# A Nanobody Against a Bacterial MerR-Type Domain: Effects of Interface Mutations

## Target and site

The target is a bacterial HTH merR-type domain-containing protein, and the chain shown may be one domain of it. MerR-family proteins are transcription regulators that bind DNA through a helix-turn-helix domain.

Target sequence: MAHPASNRGSSHGPQPSFGDLDKPLYTISVAAEILETHPRTLMLYEDAGLIEPFRTSTNRRRYSQRDISKVQVIQHLTREKGVTLAGVRHILSLFETMKRHRVEPPADLREVFDRYSQII

The site combines three helical stretches with a loop. Target V30, E33 and I34 lie on one helix, Q65 to H76 on a second, and E111, V112 and R115 on a third. The loop from K23 to T27 borders them. The surface is therefore mixed: greasy patches at L25, V30, I34 and I68, acids at E33, E36 and E111, and bases at K23 and R115.

## Starting binder

The binder is a nanobody of 122 residues, numbered sequentially along the chain.

Starting binder sequence: QVQLQESGGGLVQAGGSLRLSCAASGSTSGIKAMGWYRQAPGKEREFVATILNTGSILYADSVKGRFTISRDNAKNTVYLQMNSLKPEDTAVYYCAVLGAESGPVKLFETYWGQGTQVTVSS

Predicted complex (target, then binder):
Amino acid sequence: MAHPASNRGSSHGPQPSFGDLDKPLYTISVAAEILETHPRTLMLYEDAGLIEPFRTSTNRRRYSQRDISKVQVIQHLTREKGVTLAGVRHILSLFETMKRHRVEPPADLREVFDRYSQII
Amino acid sequence: QVQLQESGGGLVQAGGSLRLSCAASGSTSGIKAMGWYRQAPGKEREFVATILNTGSILYADSVKGRFTISRDNAKNTVYLQMNSLKPEDTAVYYCAVLGAESGPVKLFETYWGQGTQVTVSS
Repeated sequence: MAHPASNRGSSHGPQPSFGDLDKPLYTISVAAEILETHPRTLMLYEDAGLIEPFRTSTNRRRYSQRDISKVQVIQHLTREKGVTLAGVRHILSLFETMKRHRVEPPADLREVFDRYSQII
Repeated sequence: QVQLQESGGGLVQAGGSLRLSCAASGSTSGIKAMGWYRQAPGKEREFVATILNTGSILYADSVKGRFTISRDNAKNTVYLQMNSLKPEDTAVYYCAVLGAESGPVKLFETYWGQGTQVTVSS
């Protein structure tokens, strides 16, 4: 017996109950491979407070889709916008504040702001 | 956009085997990973296996040694060979593809198939 979902969803076929972006899926090596980076870089992002992957009972990291998307935003800011890692933390904090107060970002950051807003 | 066509589900006795297939079409050049998830009645969807475009493979602990994921790169098709099936493997199996959308900020997105029923009778 199923009940209609109360949330607005895609009109495509059945949306998995697994639509939760926070389900921990990927090991650090798989996540690094998907993101075309090194596990050490993902650990640096964690140490900088930019991502917080799930930890299993044996203390192994598991990355969710949301974690992957956050890293892609970080990569865009560092690689395309030349932002230092410390600067990324400040920019993301500003994005969160802008979202809360419904303030538009500078035009050159609009697309990355829009994408980040979808995952927070 | 990526479209997924699954096949291969069905009814099988415990100890038996099934082979699932999932063919991807559409914007397939950005695919990074193809894999399988399953959802049993009354349970959350769970990860089963994934294979990356590089050939790296990850399995859920519950299926290691019994299930084998493989990929035909020329056809953008992923397979799941399921051996030594148990009643607890009964679920709807979903193909999942991780791919990039075009544009300046290329976030990955997961594309899902419609699912195929696997029923393992005791």

No binding experiment stands behind this text: the structures are computed, and so is every effect on binding.

In the starting model, CDR2 of the binder covers the first target helix. Binder L52 packs on target V30 and E33, L58 packs on V30, and T54 and S56 hydrogen-bond to E33. CDR3 covers the other two helices. Binder L107 packs on target S69, Q72 and R115, F108 packs on I34, I68 and Q72, and V105 sits against H76, E111, V112 and R115. At the edges, binder K32 pairs with target E36 and binder E44 with target K23. This binder is the first parent.

## L52E, L58V, L107S and F108M

Think of L52E, L58V, L107S and F108M together as a large predicted downgrade to binding. The parent stays. In it, all four side chains are apolar and pack on the target, L52 and L58 from CDR2 and L107 and F108 from CDR3. The mutant has no reliable modelled pose, so its contacts cannot be read. A likely reason is lost apolar packing, since E52 and S107 are polar, and E52 also brings negative charge toward target E33. The four mutations are not separated.

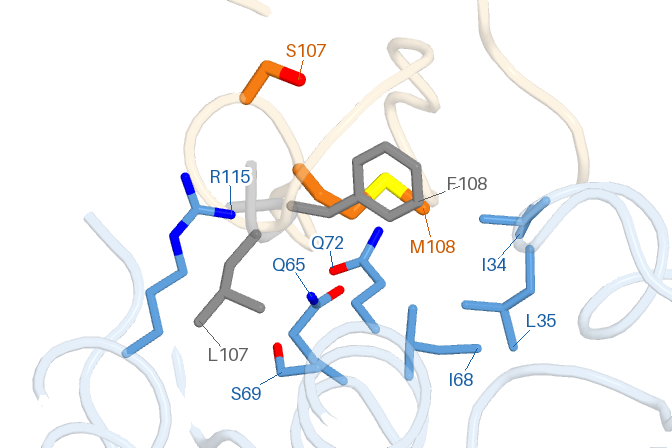
Close-up of F108M and L107S, with the old side chains gray, the new ones orange, and target residues I34, L35, Q65, I68, S69, Q72 and R115 blue. Here and below, any dashes link polar atoms that lie close in one sampled model; only those that persist from model to model count as bonds in the text.

## L107M

L107M is predicted to be neutral for binding, and the parent is kept. Binder L107, in CDR3, packs on target S69, Q72 and R115. M107 keeps all three contacts and adds V73. Leucine and methionine are both apolar and similar in size, which probably explains why the exchange costs nothing. The extra contact brings no predicted gain.

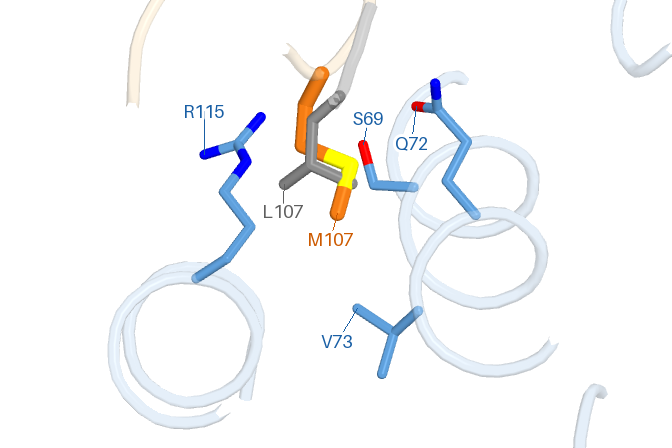
Close-up of L107M with target residues S69, Q72, V73 and R115.

## L52Y, L58S, K106T and L107H

With the parent as the baseline, L52Y, L58S, K106T and L107H together are predicted to lower affinity for the target by a wide margin. The parent is unchanged. Its L52 and L58 pack on the first target helix and its L107 on the second and third, while K106 hydrogen-bonds to target Q72 through its backbone. The mutant again lacks a trustworthy pose, so no new contacts can be described. S58 and H107 are more polar than the leucines they replace, and the loss of greasy surface may contribute. The share of each mutation is unknown.

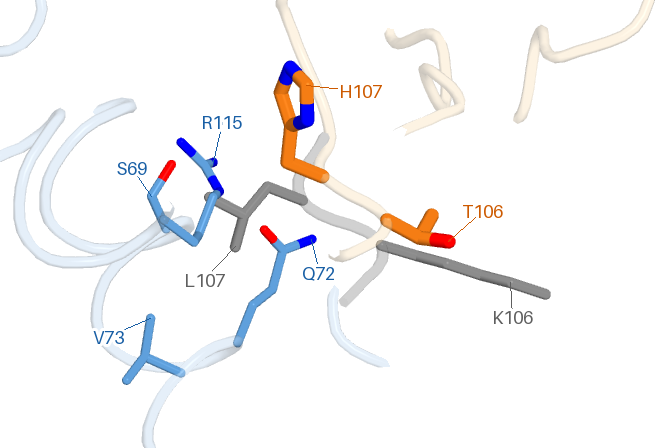
Close-up of L107H and K106T with target residues S69, Q72, V73 and R115.

## E109K and T110V

If the double mutant E109K and T110V is tested, the model expects it to come out ahead of the parent. It becomes the new parent. Both positions are in CDR3. Binder E109 has no steady target contact, and neither does K109. Binder T110 hydrogen-bonds to target Q65, whereas V110 packs on Q65 instead. Elsewhere, binder E101 gains a salt bridge with target R115. That pairing of opposite charges may help, but the two mutations arrive together and neither can be credited alone.

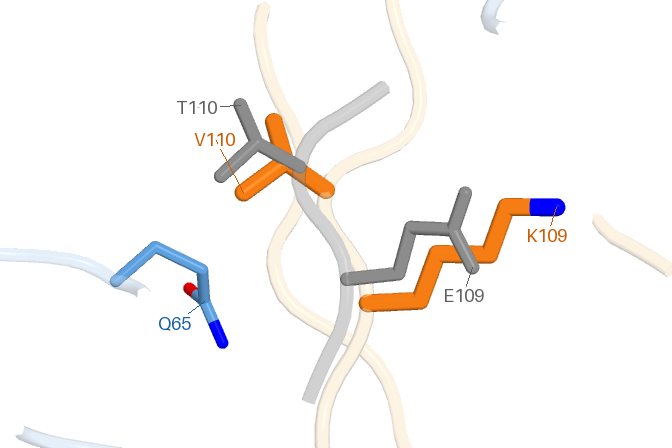
Close-up of T110V and E109K with target residue Q65.

## A100L

Relative to the parent, A100L is predicted to leave complex formation with the target unaffected. The parent remains in place. Binder A100, in CDR3, has no steady contact, and L100 only grazes target Q72. The pose shifts, and the salt bridge between binder E44 and target K23 disappears. A larger apolar side chain probably gains little where it finds so little surface to cover.

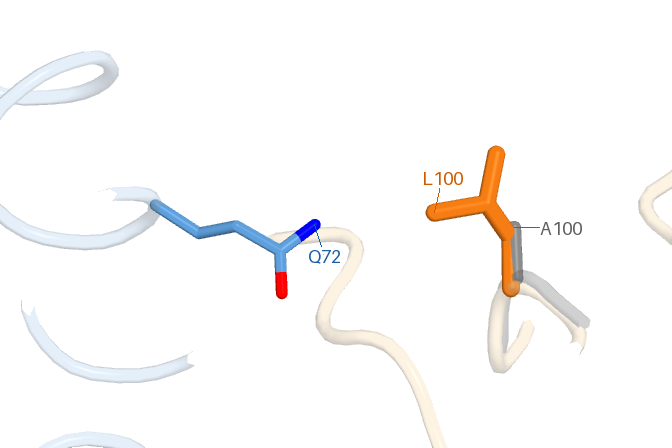
Close-up of A100L with target residue Q72.

## L58D

Think of L58D as an upgrade to binding, by the model's prediction. It is carried forward as the new parent. Binder L58, in CDR2, packs on target V30, while D58 hydrogen-bonds to target T27. The pose shifts as well: binder Y37 now hydrogen-bonds to the backbone of target L25, and binder W112 packs on L25. The salt bridge from binder E44 to target K23 is lost. The likely benefit is that an acidic side chain can engage the polar threonine, which leucine cannot.

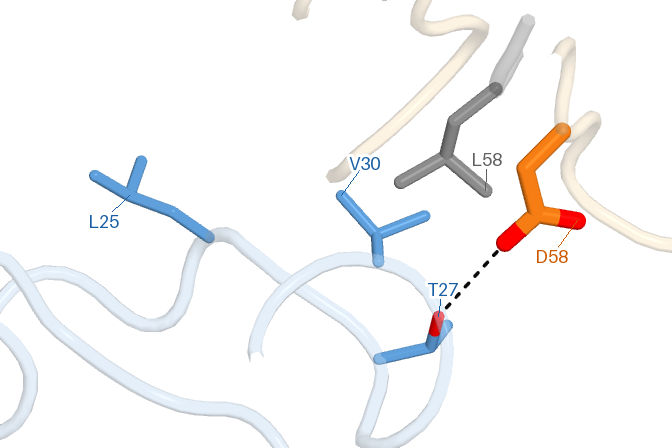
Close-up of L58D with target residues L25, T27 and V30.

## V105S

V105S is predicted to be neutral for binding, so the parent stands. In this parent, binder V105 in CDR3 makes only marginal contact with target R115, and S105 does the same. With so little contact at stake, exchanging an apolar side chain for a small polar one plausibly changes little.

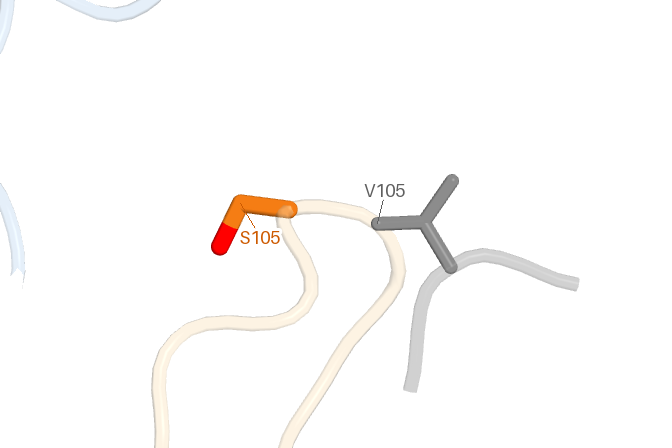
Close-up of V105S, with the old binder laid onto the new pose; no target residue is close enough to be drawn.

## F108L

With the parent as the baseline, F108L is predicted to lower affinity for the target strongly. The parent is retained. Binder F108, in CDR3, packs on target I34 and I68. L108 still packs on both, adds Q72, and makes a backbone hydrogen bond to Q65, although the pose shifts. The contacts therefore do not explain the loss. Leucine is smaller and has no aromatic ring, so the site may depend on the phenylalanine ring itself.

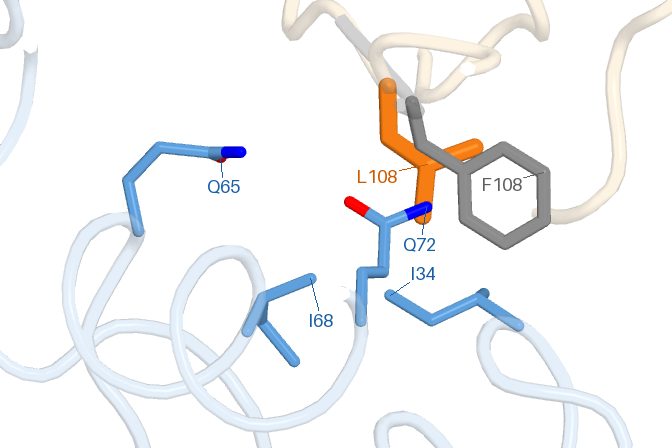
Close-up of F108L with target residues I34, Q65, I68 and Q72.

## A33F and T50G

If the double mutant A33F and T50G is tested, it is predicted to come out behind the parent, which is kept. Binder A33, in CDR1, has no steady contact, while F33 packs on target Y26, V30 and I34. Binder T50, in CDR2, packs on target V30, and G50 loses that contact. The pose shifts too. New aromatic packing does not offset the rest, perhaps because a side chain as bulky as F33 disturbs the fit. The two mutations are not tested apart.

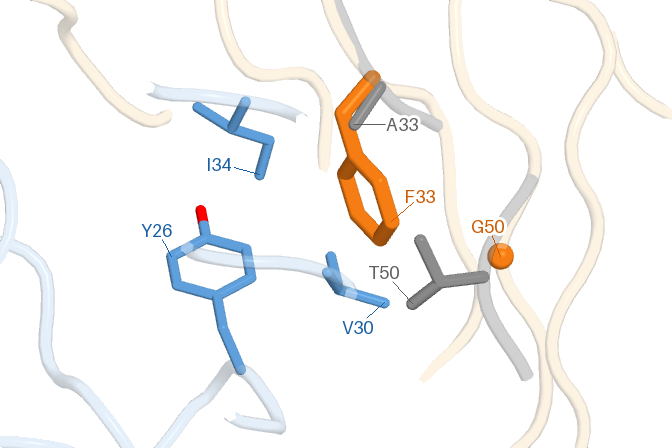
Close-up of A33F and T50G with target residues Y26, V30 and I34.

## L52F, L98I, V105I and L107V

Relative to the parent, L52F, L98I, V105I and L107V together are predicted to disfavor complex formation with the target, and the effect is large. The parent does not change. F52 packs on target V30 and E33, as L52 does. I98 packs on target I34, where L98 packs on Y26. I105 gains packing on H76 and R115, and V107 stays as marginal as L107 is here, touching Q72 and R115. The pose shifts, and binder K106 gains a salt bridge with target E36. These contacts do not account for the loss. Every replacement is apolar, so side-chain size and shape may matter more than polarity, but no single mutation can be blamed.

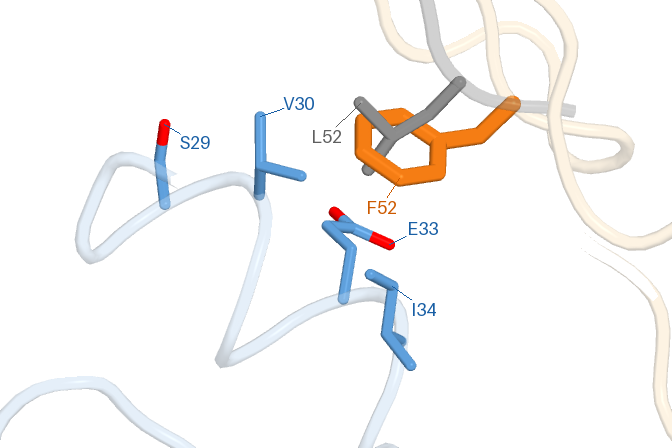
Close-up of L52F with target residues S29, V30, E33 and I34.

## D58S

Think of D58S as a large downgrade to binding, again as a prediction. The parent keeps its aspartate. Binder D58 hydrogen-bonds to target T27, whereas S58 merely brushes target V30, and the pose shifts. Serine is polar but shorter and uncharged, which may be why it does not replace the aspartate contact.

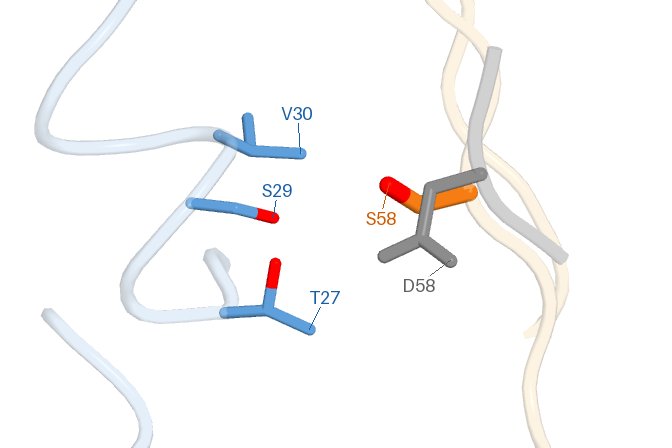
Close-up of D58S with target residues T27, S29 and V30.

## S56T

S56T is predicted to be favorable for binding and becomes the new parent. Binder S56, in CDR2, has no steady contact in the preceding parent, while T56 both hydrogen-bonds to target E33 and packs on it. Threonine keeps the hydroxyl of serine and adds a methyl group, which plausibly suits an acid whose side chain also has an apolar stem.

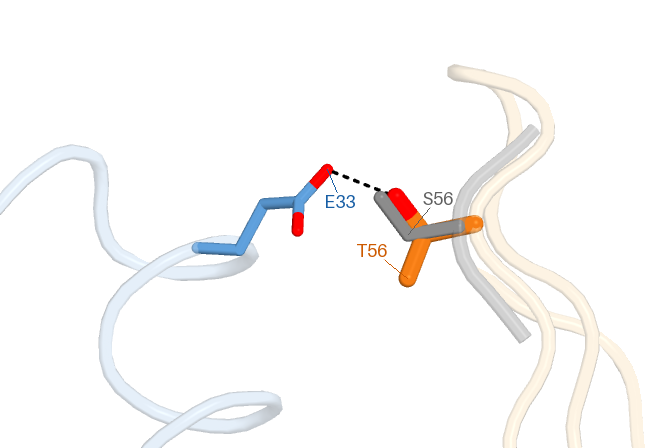
Close-up of S56T with target residue E33.

## E101G

With the parent as the baseline, E101G is predicted to lower affinity for the target. The parent is kept. Binder E101, in CDR3, forms a salt bridge with target R115, and G101 has no steady contact. The pose shifts, and binder L107 gains packing on target S69. Removing a negative charge that faces an arginine is the likely cost.

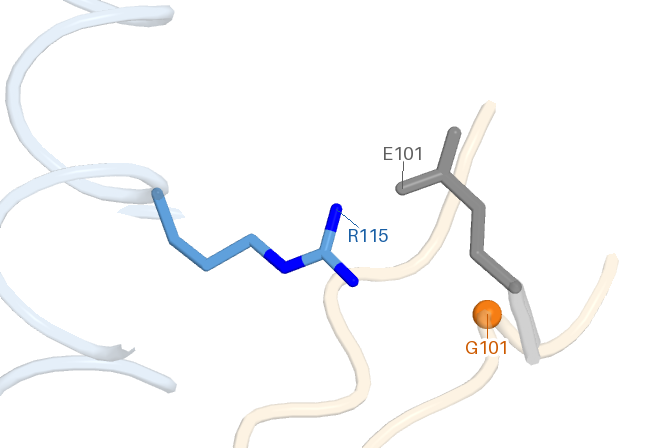
Close-up of E101G with target residue R115.

## S102G

If S102G is tested, it is predicted to come out level with the parent, which remains. Binder S102, in CDR3, lightly touches target R115. G102 makes a backbone hydrogen bond to the same residue. The added bond yields no predicted gain, and the contacts do not show why.

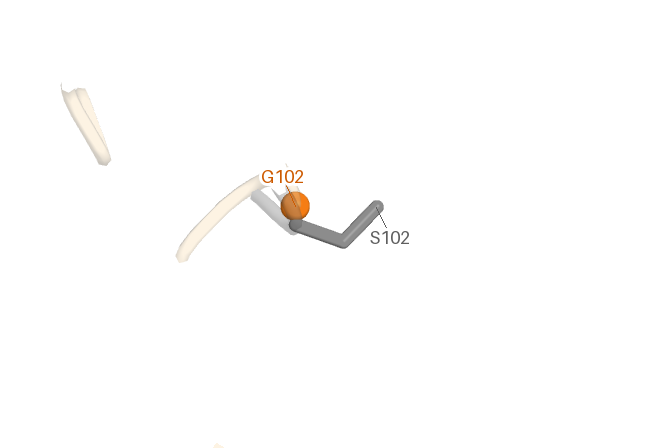
Close-up of S102G; no target residue is close enough to be drawn.

## E101Q and V110I

Relative to the parent, E101Q and V110I together are predicted to disfavor complex formation with the target. The parent is unchanged. The E101 salt bridge with target R115 gives way to slight contact between Q101 and target R115 and Q118. I110 keeps the contacts of V110: packing on target L25 and Q65, and a backbone hydrogen bond to Q65. The pose shifts. Binder T54 gains packing on E33 and L107 on V73, while T50 and D58 lose theirs on V30. Glutamine has no charge to pair with arginine, a plausible part of the loss, though V110I is not isolated.

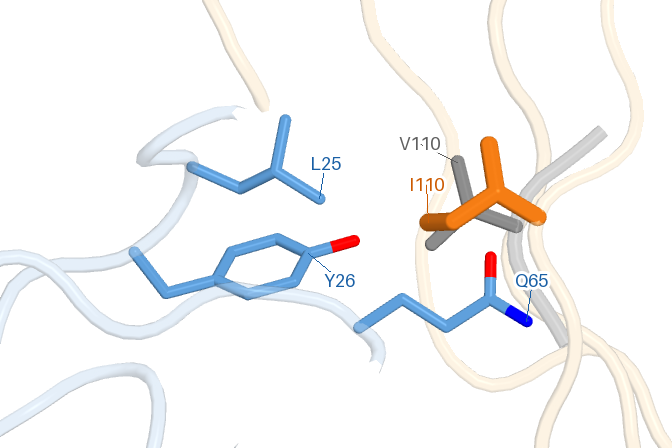
Close-up of V110I with target residues L25, Y26 and Q65.

## I57T, G99R, A100L and S102P

Think of I57T, G99R, A100L and S102P together as a predicted upgrade to binding. The mutant replaces the parent. Neither T57 in CDR2 nor R99 in CDR3 makes a steady contact, like the residues they replace. L100 grazes target Q72, and P102 touches R115 as lightly as S102 does. Elsewhere, binder K32 gains packing on target I34 and L107 on S69, while E44 loses packing on F18 and E101 loses its salt bridge with R115. The contacts do not clearly explain the gain, and no single mutation earns the credit.

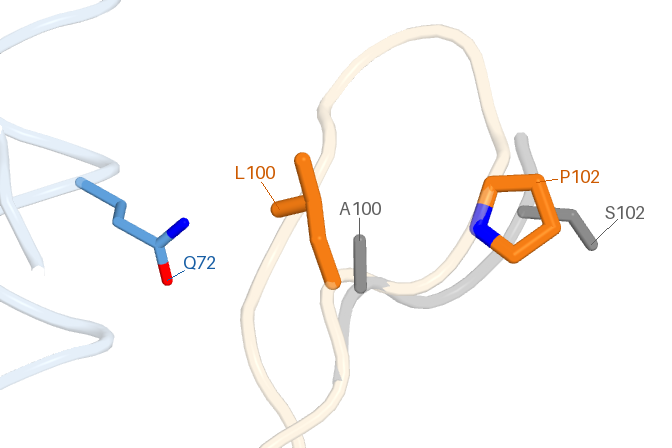
Close-up of S102P and A100L with target residue Q72.

## Final design

The last mutant is the best design overall, predicted to bind far better than the starting binder. It carries S56T, I57T, L58D, G99R, A100L, S102P, E109K and T110V.

Final binder sequence: QVQLQESGGGLVQAGGSLRLSCAASGSTSGIKAMGWYRQAPGKEREFVATILNTGTTDYADSVKGRFTISRDNAKNTVYLQMNSLKPEDTAVYYCAVLRLEPGPVKLFKVYWGQGTQVTVSS

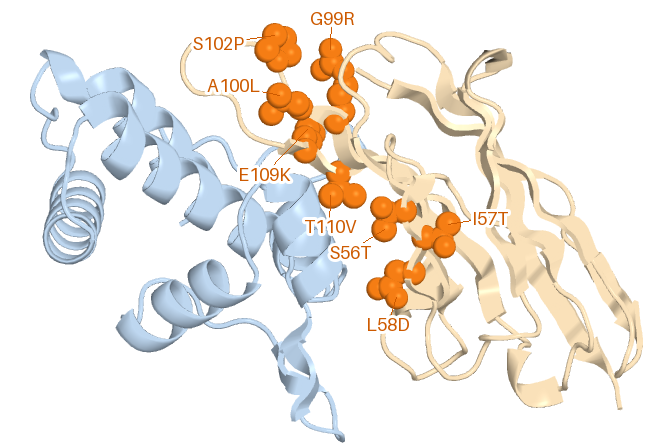
The whole final complex, with the target pale blue, the binder pale orange, and the side chains that differ from the start shown as orange spheres.

## What this target wants from a binder

The predictions favor an apolar CDR3 core over the second and third target helices. Position 108 carries much of it and favors phenylalanine: leucine alone is predicted to be much worse, and methionine appears only in a failing combination. Position 107 accepts leucine or methionine. Serine, histidine and valine there occur only in losing groups, so their own effects remain open.

On the first target helix, leucine at 52 packs on V30, E33 and I34 in the final model. Glutamate, tyrosine and phenylalanine all accompany large predicted losses, but never alone. Nearby, the predictions favor aspartate at 58, facing T27, over both leucine and serine, and threonine at 56, facing E33, over serine.

Around the edge, binder K32 pairs with target E36, and binder Y37, V110 and W112 meet target L25. Valine at 110 belongs to a favorable pair, so its own contribution is uncertain. An acid at 101 can pair with target R115, and glycine there is predicted to hurt, yet the final design loses that salt bridge and still improves. It looks useful in some poses rather than essential.

What to avoid, on these predictions, is trimming the ring at 108, removing the acid at 58, or changing several core side chains at once. Extra contacts are not a goal in themselves: several mutants gain them without any predicted benefit.